The binder covers a mixed surface of loops, helices and strands, where nonpolar side chains lie beside charged groups and exposed backbone. This surface belongs to a CheY chemotaxis protein or CheY-like receiver domain from Alphaproteobacteria, and the binder is a 120-residue nanobody. All structures and outcomes here were computed, so they are plausible guesses rather than measurements.

Target sequence: MTKSALKGRRILVVEDEYMLADELRTQLSDAGAVVLGPVPSVEQAIALIRQLDKIDWAILDINLGGEFAYPVADLLMDRNTPFVFSTGYVDAALPPRFADIPRCEKPINVDAVAQALG

Starting nanobody: QWQLVESGGGLVQAGGSLRLSCTASGFSISDYSMGWYRQTAGNEREWVALIKTDGEAYYADSVKGRFTISRDNAKNTVYLQMNSLKPEDTAVYYCTARRLESELYLVFYWGQGTPVTVSS

Co-folded model of the target and the binder:
């Protein structure tokens, strides 16, 4: 049931930690999603988003190797693309413009993603 | 069917004031965080203000102390009172509405924009 909610969904993953990114890609792909990326940096994420026609949802690591993903979030909002911030450390202050953006503790639970997108 | 319609834009001299309105139709704003963005030609939209469902308001540093966002859920309308306007405030102003459809899925909607020109 939850796997069918992800089938064909085009999901962007922005995550700099290789093992976490690969695990998430594998779980999402096994659930039928089309994984865009993963990409590990702000620059690569922006480049990829600008090449893509359709992104259904995105998972953004807040801290990409010491660089904040906020420019990626701004671009996704401008394109009206829903997303969540992924974090292992939740007490970092977000800029006020993101006060209502959902945050998710790592590691991301693919069943929870399927329920949110279902 | 679902619309956000901005109004109240226009031409004003520097130092002046304008009040923008954004009225929703087809849905109730009571469940939405409402906000304003602005855009100059050739640039990405810049966030201006956000007001949450509980009435807590947030502002970009460039407008703090000069702009006030407010909401009137009974009239299905959000407002942006803009005081002490500067030529740098010249932009098209867009109303936004944002709501969680589920715990991890925030949807957002954009209005069509209302132009504001601040002359020096």
């Amino acid at each position: 049931m939850t796997k069918s909610a992800l089938k064909g969904r085009r999901i962007l993953v922005v995550e700099d930690e290789y093992m976490l990114a690969d695990e998430l890609r594998t779980q999402l792909s096994d659930a039928g999603a089309v994984v865009l990326g993963p990409v590990p940096s702000v620059e690569q994420a922006i480049a990829l988003i600008r090449q893509l026609d359709k992104i259904d949802w995105a998972i953004l690591d807040i801290n990409l190797g010491g660089e904040f993903a906020y420019p990626v979030a701004d671009l996704l909002m401008d394109r009206n693309t829903p997303f969540v911030f992924s974090t292992g450390y939740v007490d970092a202050a977000l800029p006020p413009r993101f006060a209502d953006i959902p945050r998710c503790e790592k590691p991301i639970n693919v069943d929870a993603v399927a329920q949110a997108l279902g | 069917q679902w619309q956000l319609v901005e109004s109240g834009g226009g031409l004003v001299q520097a130092g002046g004031s304008l009040r923008l309105s954004c009225t929703a139709s087809g849905f109730s704003i009571s469940d939405y965080s409402m906000g304003w963005y602005r855009q100059t030609a050739g640039n990405e939209r810049e966030w201006v203000a956000l007001i949450k469902t509980d009435g807590e308001a947030y502002y970009a540093d460039s407008v703090k102390g000069r702009f006030t966002i407010s909401r009137d859920n009974a009239k299905n309308t959000v407002y942006l009172q803009m005081n002490s306007l500067k030529p740098e405030d010249t932009a098209v102003y867009y109303c936004t509405a944002r709501r969680l459809e589920s715990e991890l899925y925030l949807v957002f909607y954009w209005g069509q924009g209302t132009p504001v020109t601040v002359s020096s």

Residues are numbered sequentially along each chain, not by an antibody scheme. Each mutant was made from, and compared with, the best design so far.

## Mutant 1: L100K/Y105R

Both substitutions put positive charges into the binder's CDR3, where Leu100 lay against target Pro102, and Tyr105 against target Trp57, Pro82 and Leu117. The mutant's predicted hold on the target was far weaker. No reliable pose emerged. Charges probably suited these nonpolar neighbours poorly, though neither substitution could be blamed alone.

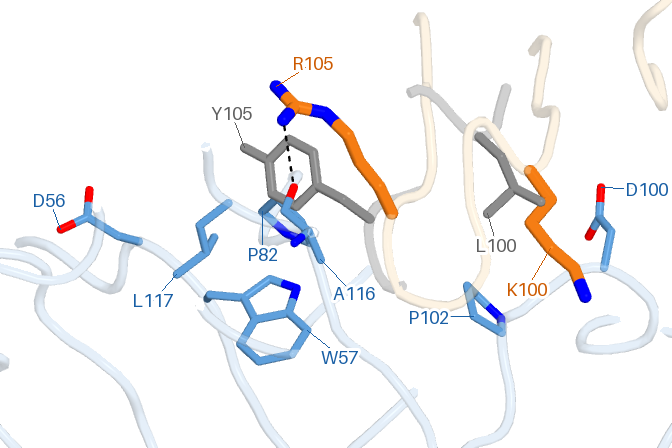
L100K/Y105R near target Trp57, Pro82, Pro102 and Leu117, with old side chains gray, new ones orange and target residues blue. In every panel, a dashed line is a polar contact in that particular model; only those that persist from model to model count as bonds in the text.

## Mutant 2: R98P

Arg98 in CDR3 touched target Met77, hydrogen-bonded to the backbone of target Arg97 and formed a salt bridge with target Asp100. Given R98P, predicted binding dropped sharply. The binder could not be placed with confidence. Proline lacks arginine's charge and hydrogen-bond donors, and may also have distorted the loop.

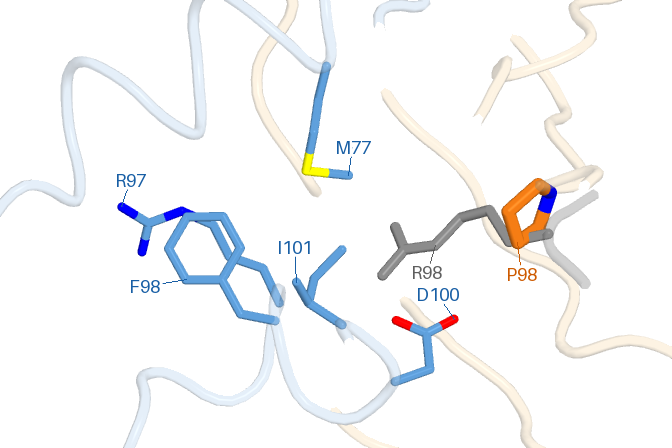
R98P, overlaid on the earlier pose, near target Met77, Arg97 and Asp100.

## Mutant 3: L104K

Leu104 in CDR3 rested against target Cys104 and Ala112, while its backbone hydrogen-bonded to target Trp57. The L104K mutant was predicted to bind far less tightly than the best design so far. Its pose was uncertain, but burying a charge in this nonpolar patch would presumably be costly.

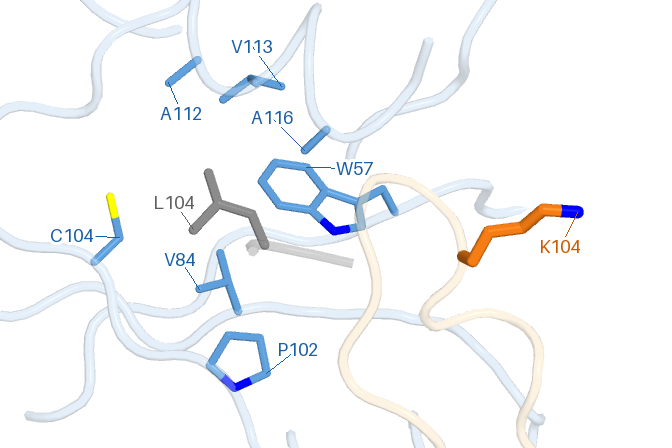
L104K, overlaid on the earlier pose, near target Trp57, Cys104 and Ala112.

## Mutant 4: R98N

A short, neutral amide replaced the binder arginine that spanned target Met77, Arg97 and Asp100. R98N was predicted to be highly detrimental to binding. No dependable pose was found. Asparagine cannot form the salt bridge and probably could not reach the same partners.

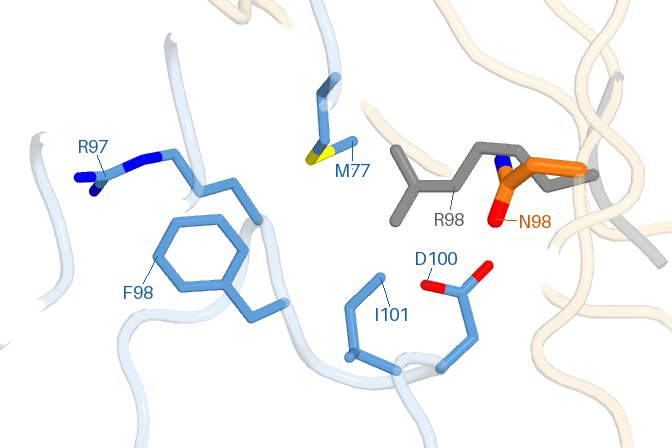
R98N, overlaid on the earlier pose, near target Met77, Arg97 and Asp100.

## Mutant 5: R98K

Lysine kept the positive charge with which binder Arg98 paired with target Asp100. Of the two designs, the better predicted binder was by far the one with arginine. The mutant's placement was unresolved. Charge alone seemed insufficient, perhaps because arginine's flat guanidinium group can engage a carboxylate and a backbone carbonyl together.

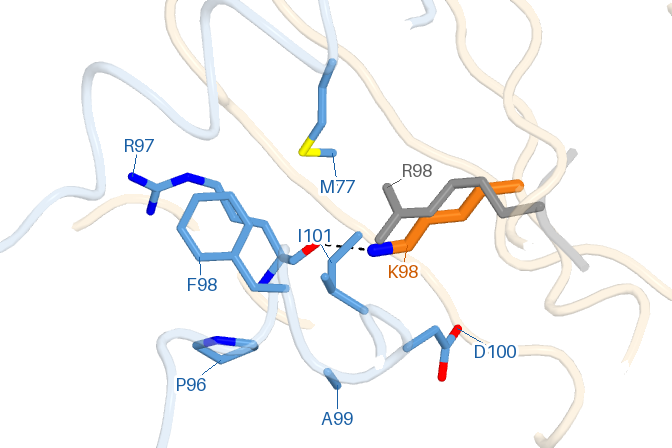
R98K near target Met77, Arg97 and Asp100.

## Mutant 6: Y58W

Tyr58 in CDR2 lay over target Pro96 and Ala99. Y58W greatly weakened predicted binding, and the starting design remained the best so far. There was no trustworthy pose to inspect, although the larger indole may not have fitted against this loop.

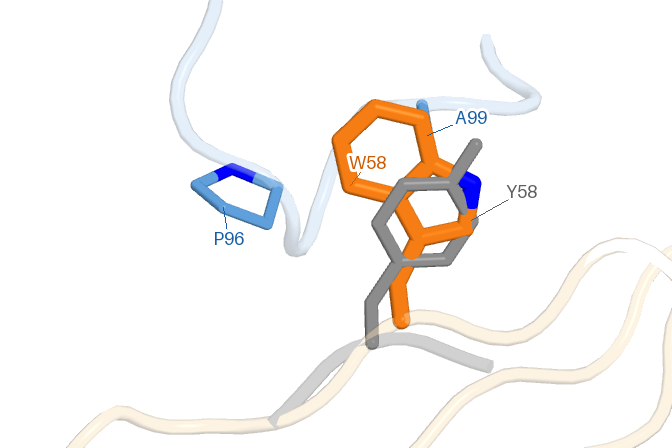
Y58W beside target Pro96 and Ala99.

## Mutant 7: Y105L

Leucine replaced the CDR3 tyrosine that touched target Trp57, Pro82 and Leu117. The modelled hold on the target was stronger, and Y105L was carried forward.

Of those partners, Leu105 kept only Pro82. Binder Leu104 gained contact with target Val84, and binder Arg45 gained a backbone hydrogen bond with target Asp78, while binder Phe108 lost target Thr81 and Pro82. A smaller, still nonpolar side chain may have let the loop settle differently.

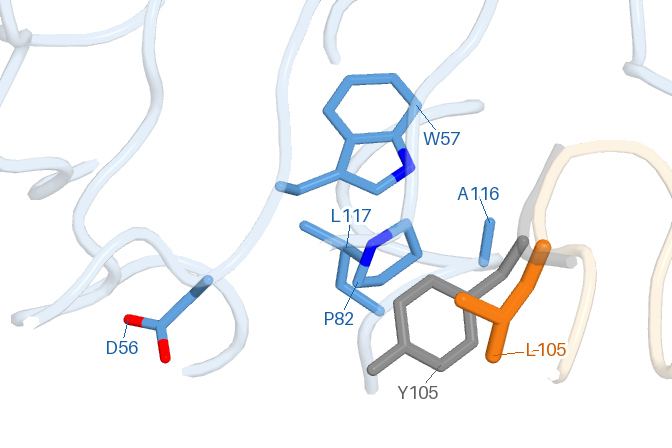
Y105L near target Trp57, Pro82 and Leu117.

## Mutant 8: L106M

In the updated design, CDR3's Leu106 leaned on target Asp100. With L106M, predicted binding rose, and the substitution was kept.

Met106 lay along target Asp100, Ile101 and Pro102. Binder Trp110 gained a hydrogen bond to the backbone of target Met77, while Arg45 lost its recently gained bond. Methionine's flexible, unbranched chain probably followed this target loop more closely.

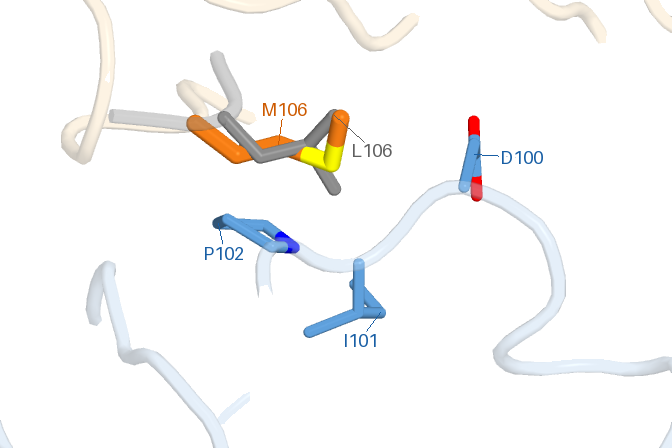
L106M beside target Asp100, Ile101 and Pro102.

## Mutant 9: L50W

Leu50 in CDR2 only grazed target Pro96, Arg97, Ala99 and Asp100. The L50W mutant was expected to bind much less tightly than the best design so far.

Trp50 pressed on target Arg97, and binder Arg98 and Trp110 gained contacts. However, Arg98 lost its packing against target Asp100, and binder Ser102 its hydrogen bond to target Ala116. The bulky ring may have nudged the interface out of register.

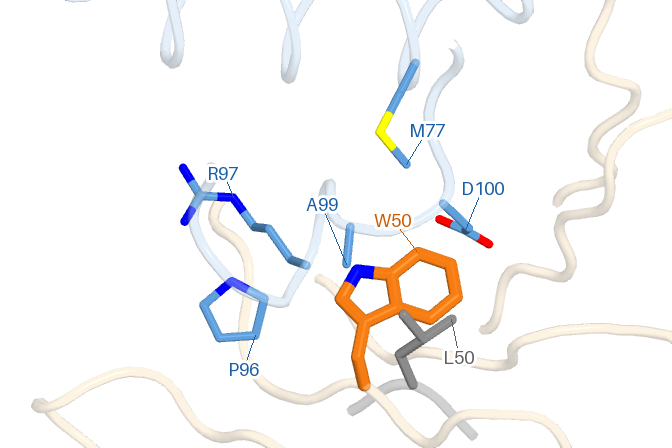
L50W near target Pro96, Arg97, Ala99 and Asp100.

## Mutant 10: R98S

Serine replaced binder Arg98, which still engaged target Met77, Arg97 and Asp100. R98S was computed to be severely detrimental to binding. The binder adopted a different pose, with Ser98 merely brushing target Glu17, Tyr18 and Met19. This suggested that arginine helped fix where the nanobody sat.

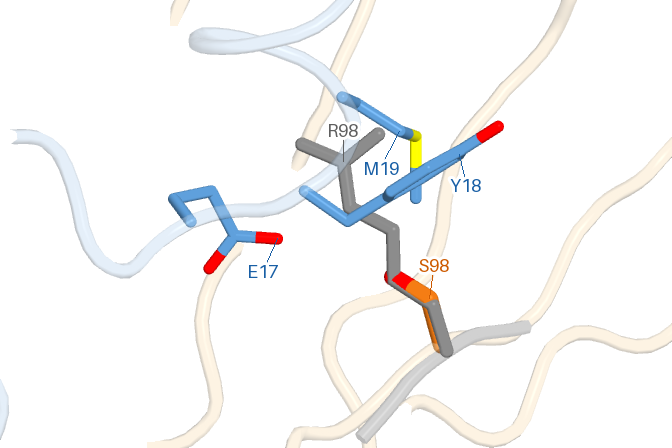
R98S near target Glu17, Tyr18 and Met19, with the old binder overlaid on the new pose.

## Mutant 11: M106H

Histidine replaced the binder methionine lying along target Asp100, Ile101 and Pro102. Between this mutant and the best design so far, the prediction strongly favored the latter.

His106 touched target Pro82, Phe83, Ile101 and Pro102 and hydrogen-bonded to the Phe83 backbone, but left Asp100. Binder Ser102 also lost its bond to target Ala116. A rigid polar ring probably fitted worse despite its new contacts.

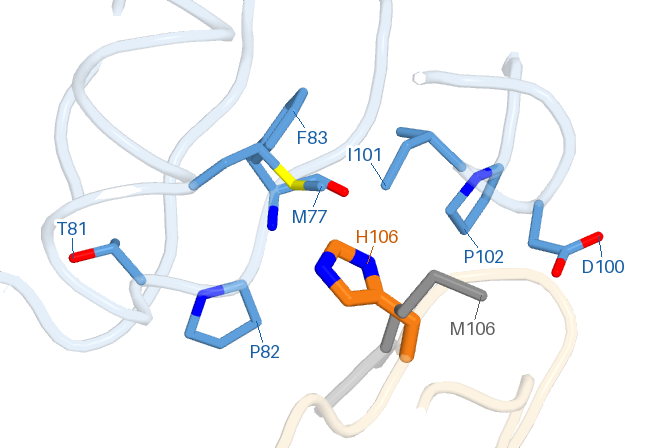
M106H near target Pro82, Phe83, Ile101 and Pro102.

## Mutant 12: S102M

Ser102 in CDR3 hydrogen-bonded to the backbone of Ala116, in a target helix. S102M weakened modelled binding. Methionine rested against Ala116 without that bond, and the nonpolar contact apparently did not repay the lost hydroxyl.

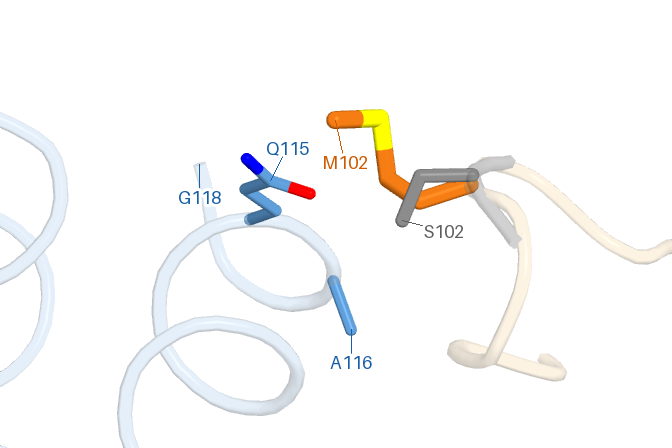
S102M near target Gln115, Ala116 and Gly118.

## Mutant 13: S33D/L50Y

Ser33 in CDR1 hydrogen-bonded to target Asp100, and binder Leu50 skimmed the same target loop. Given S33D/L50Y, predicted binding fell steeply. No convincing pose resulted. Asp33 may have repelled target Asp100, or Tyr50 may have crowded the loop, but their effects could not be separated.

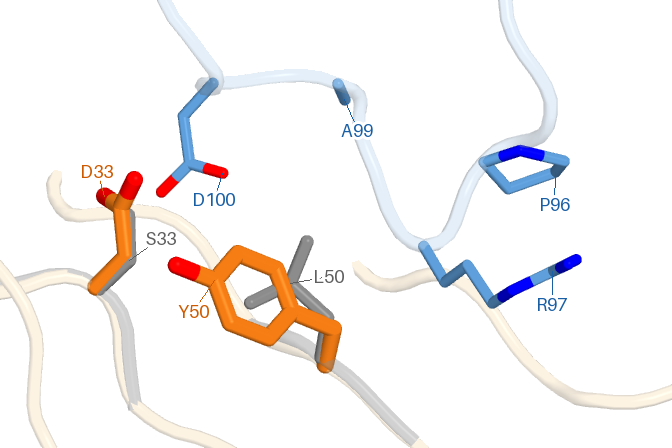
S33D/L50Y, overlaid on the earlier pose, near target Pro96, Arg97, Ala99 and Asp100.

## Mutant 14: S102I

Isoleucine removed the hydroxyl linking binder Ser102 to the backbone of target Ala116. This mutant was predicted to bind far less tightly. Ile102 touched Ala116 but made no hydrogen bond, a likely cause of the decline. The contacts did not explain why it fared worse than methionine.

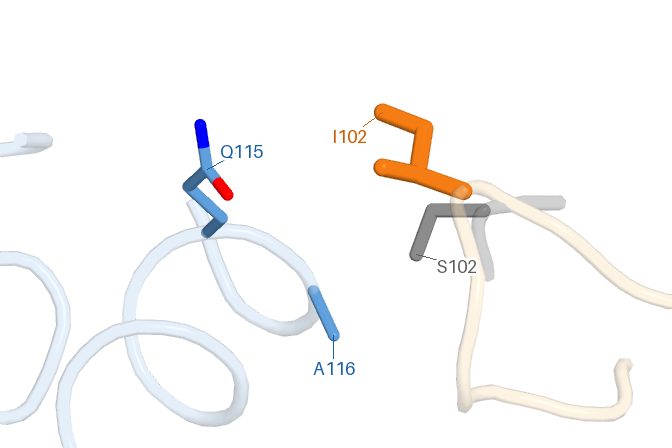
S102I beside target Gln115 and Ala116.

## Mutant 15: F108Q

Phe108 in CDR3 sat among target Met77, Asn80, Phe83 and Ile101. F108Q was predicted to benefit binding and joined Y105L/L106M.

Gln108 hydrogen-bonded to target Asn80 and the Met77 backbone. Binder Arg45 gained a bond to the backbone of target Asp78, though Arg98 lost packing against target Asp100. The amide probably satisfied polar groups that a phenyl ring could only cover.

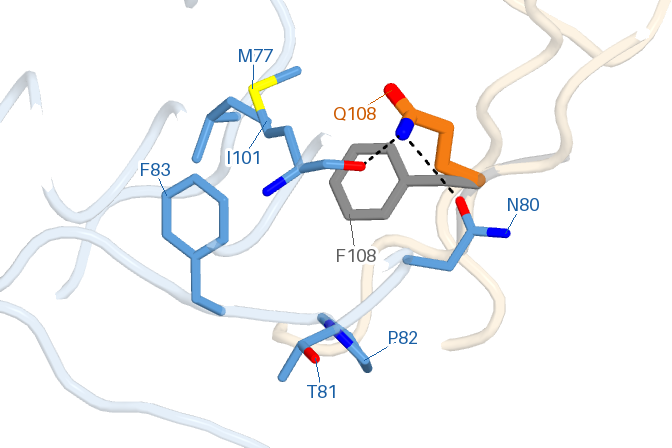
F108Q near target Met77, Asn80, Phe83 and Ile101.

## Mutant 16: Y58D

Aspartate replaced the binder tyrosine covering target Pro96 and Ala99. Of the two, the best design so far remained the better predicted binder. Asp58 reached only Pro96, and a short, charged side chain presumably made a poorer cover for this nonpolar spot.

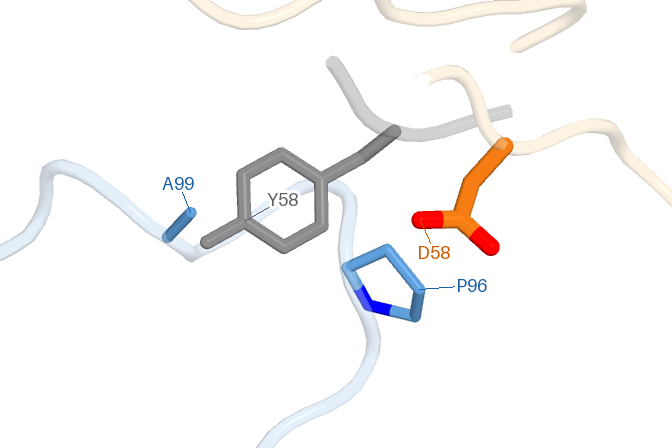
Y58D beside target Pro96 and Ala99.

## Mutant 17: S33N/Y109T

Binder Ser33 touched and hydrogen-bonded to target Asp100, while Tyr109 in CDR3 scarcely reached target Asn80. S33N/Y109T strengthened predicted binding, and both substitutions were kept.

Asn33 and Thr109 made the same contacts as their predecessors. Elsewhere, binder Lys52 met target Ala99, and binder Trp110 replaced Arg45 in bonding to the backbone of target Asp78. A small repositioning may have helped, but neither substitution could be credited alone.

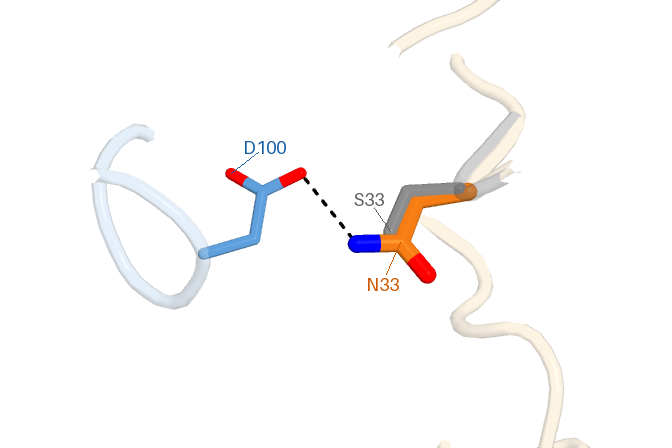
S33N beside target Asp100.

## Mutant 18: L50K

Binder Leu50 now rested against target Asp100. In the L50K mutant, the computed hold on the target was much weaker.

Lys50 formed a salt bridge with target Asp100 and a hydrogen bond to the Pro96 backbone. Yet binder Asn33, Trp47 and Lys52 lost packing against target Asp100, Pro96 and Ala99, respectively. The new bonds probably could not offset that disruption and the cost of stripping water from lysine.

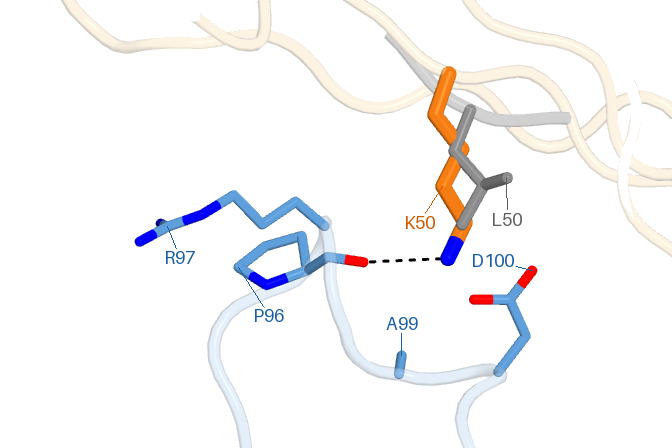
L50K near target Pro96, Ala99 and Asp100.

## Mutant 19: S102T

Binder Ser102 touched target Ala116 and hydrogen-bonded to its backbone. The S102T mutant was predicted to bind about as tightly as the best design so far, and serine stayed. Threonine preserved both interactions, suggesting that the hydroxyl mattered here and that branching itself was tolerated.

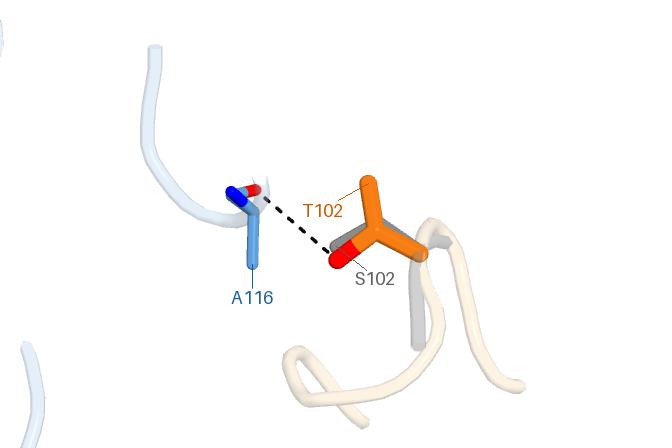
S102T beside target Ala116.

## The resulting design

The overall best design carried S33N/Y105L/L106M/F108Q/Y109T. It was predicted to bind far better than the starting nanobody, with a confidently modelled interface.

Final sequence: QWQLVESGGGLVQAGGSLRLSCTASGFSISDYNMGWYRQTAGNEREWVALIKTDGEAYYADSVKGRFTISRDNAKNTVYLQMNSLKPEDTAVYYCTARRLESELLMVQTWGQGTPVTVSS

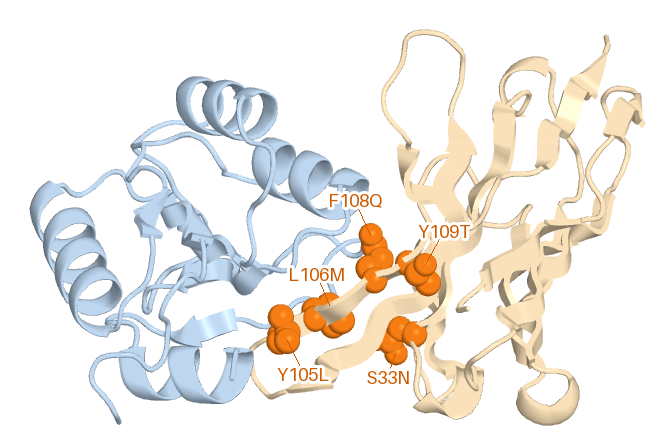
The whole final complex, with the target pale blue, the binder pale orange and side chains that differ from the start as orange spheres.

## What this target wants from a binder

The predictions favor a binder organized around target Asp100 and its loop. Arginine at binder position 98 supplies the salt bridge and a backbone hydrogen bond, and even lysine did not stand in for it. Around it, they favor leucine at 50, tyrosine at 58, flexible methionine at 106 and a neutral hydrogen-bonding residue at 33, where asparagine was tested only alongside Thr109.

Along CDR3, they favor leucines at 104 and 105 against the target's nonpolar patch around Pro82, Val84, Ala112 and Leu117. A small hydroxyl side chain suits position 102, facing target Ala116, and glutamine suits 108, facing target Met77 and Asn80. The binder's framework also contributes, although these positions were never varied: Glu44 and Arg45 pair with target Arg50 and Asp78, Trp47 covers target Pro96 and Arg97, and Trp110 bonds to target Met77, Asp78 and Asn80.

The predictions argue against charges facing nonpolar patches, tryptophan at 50 or 58, lysine at 50, histidine at 106 and loss of the hydroxyl at 102. They favor new polar bonds where the surrounding fit is largely preserved.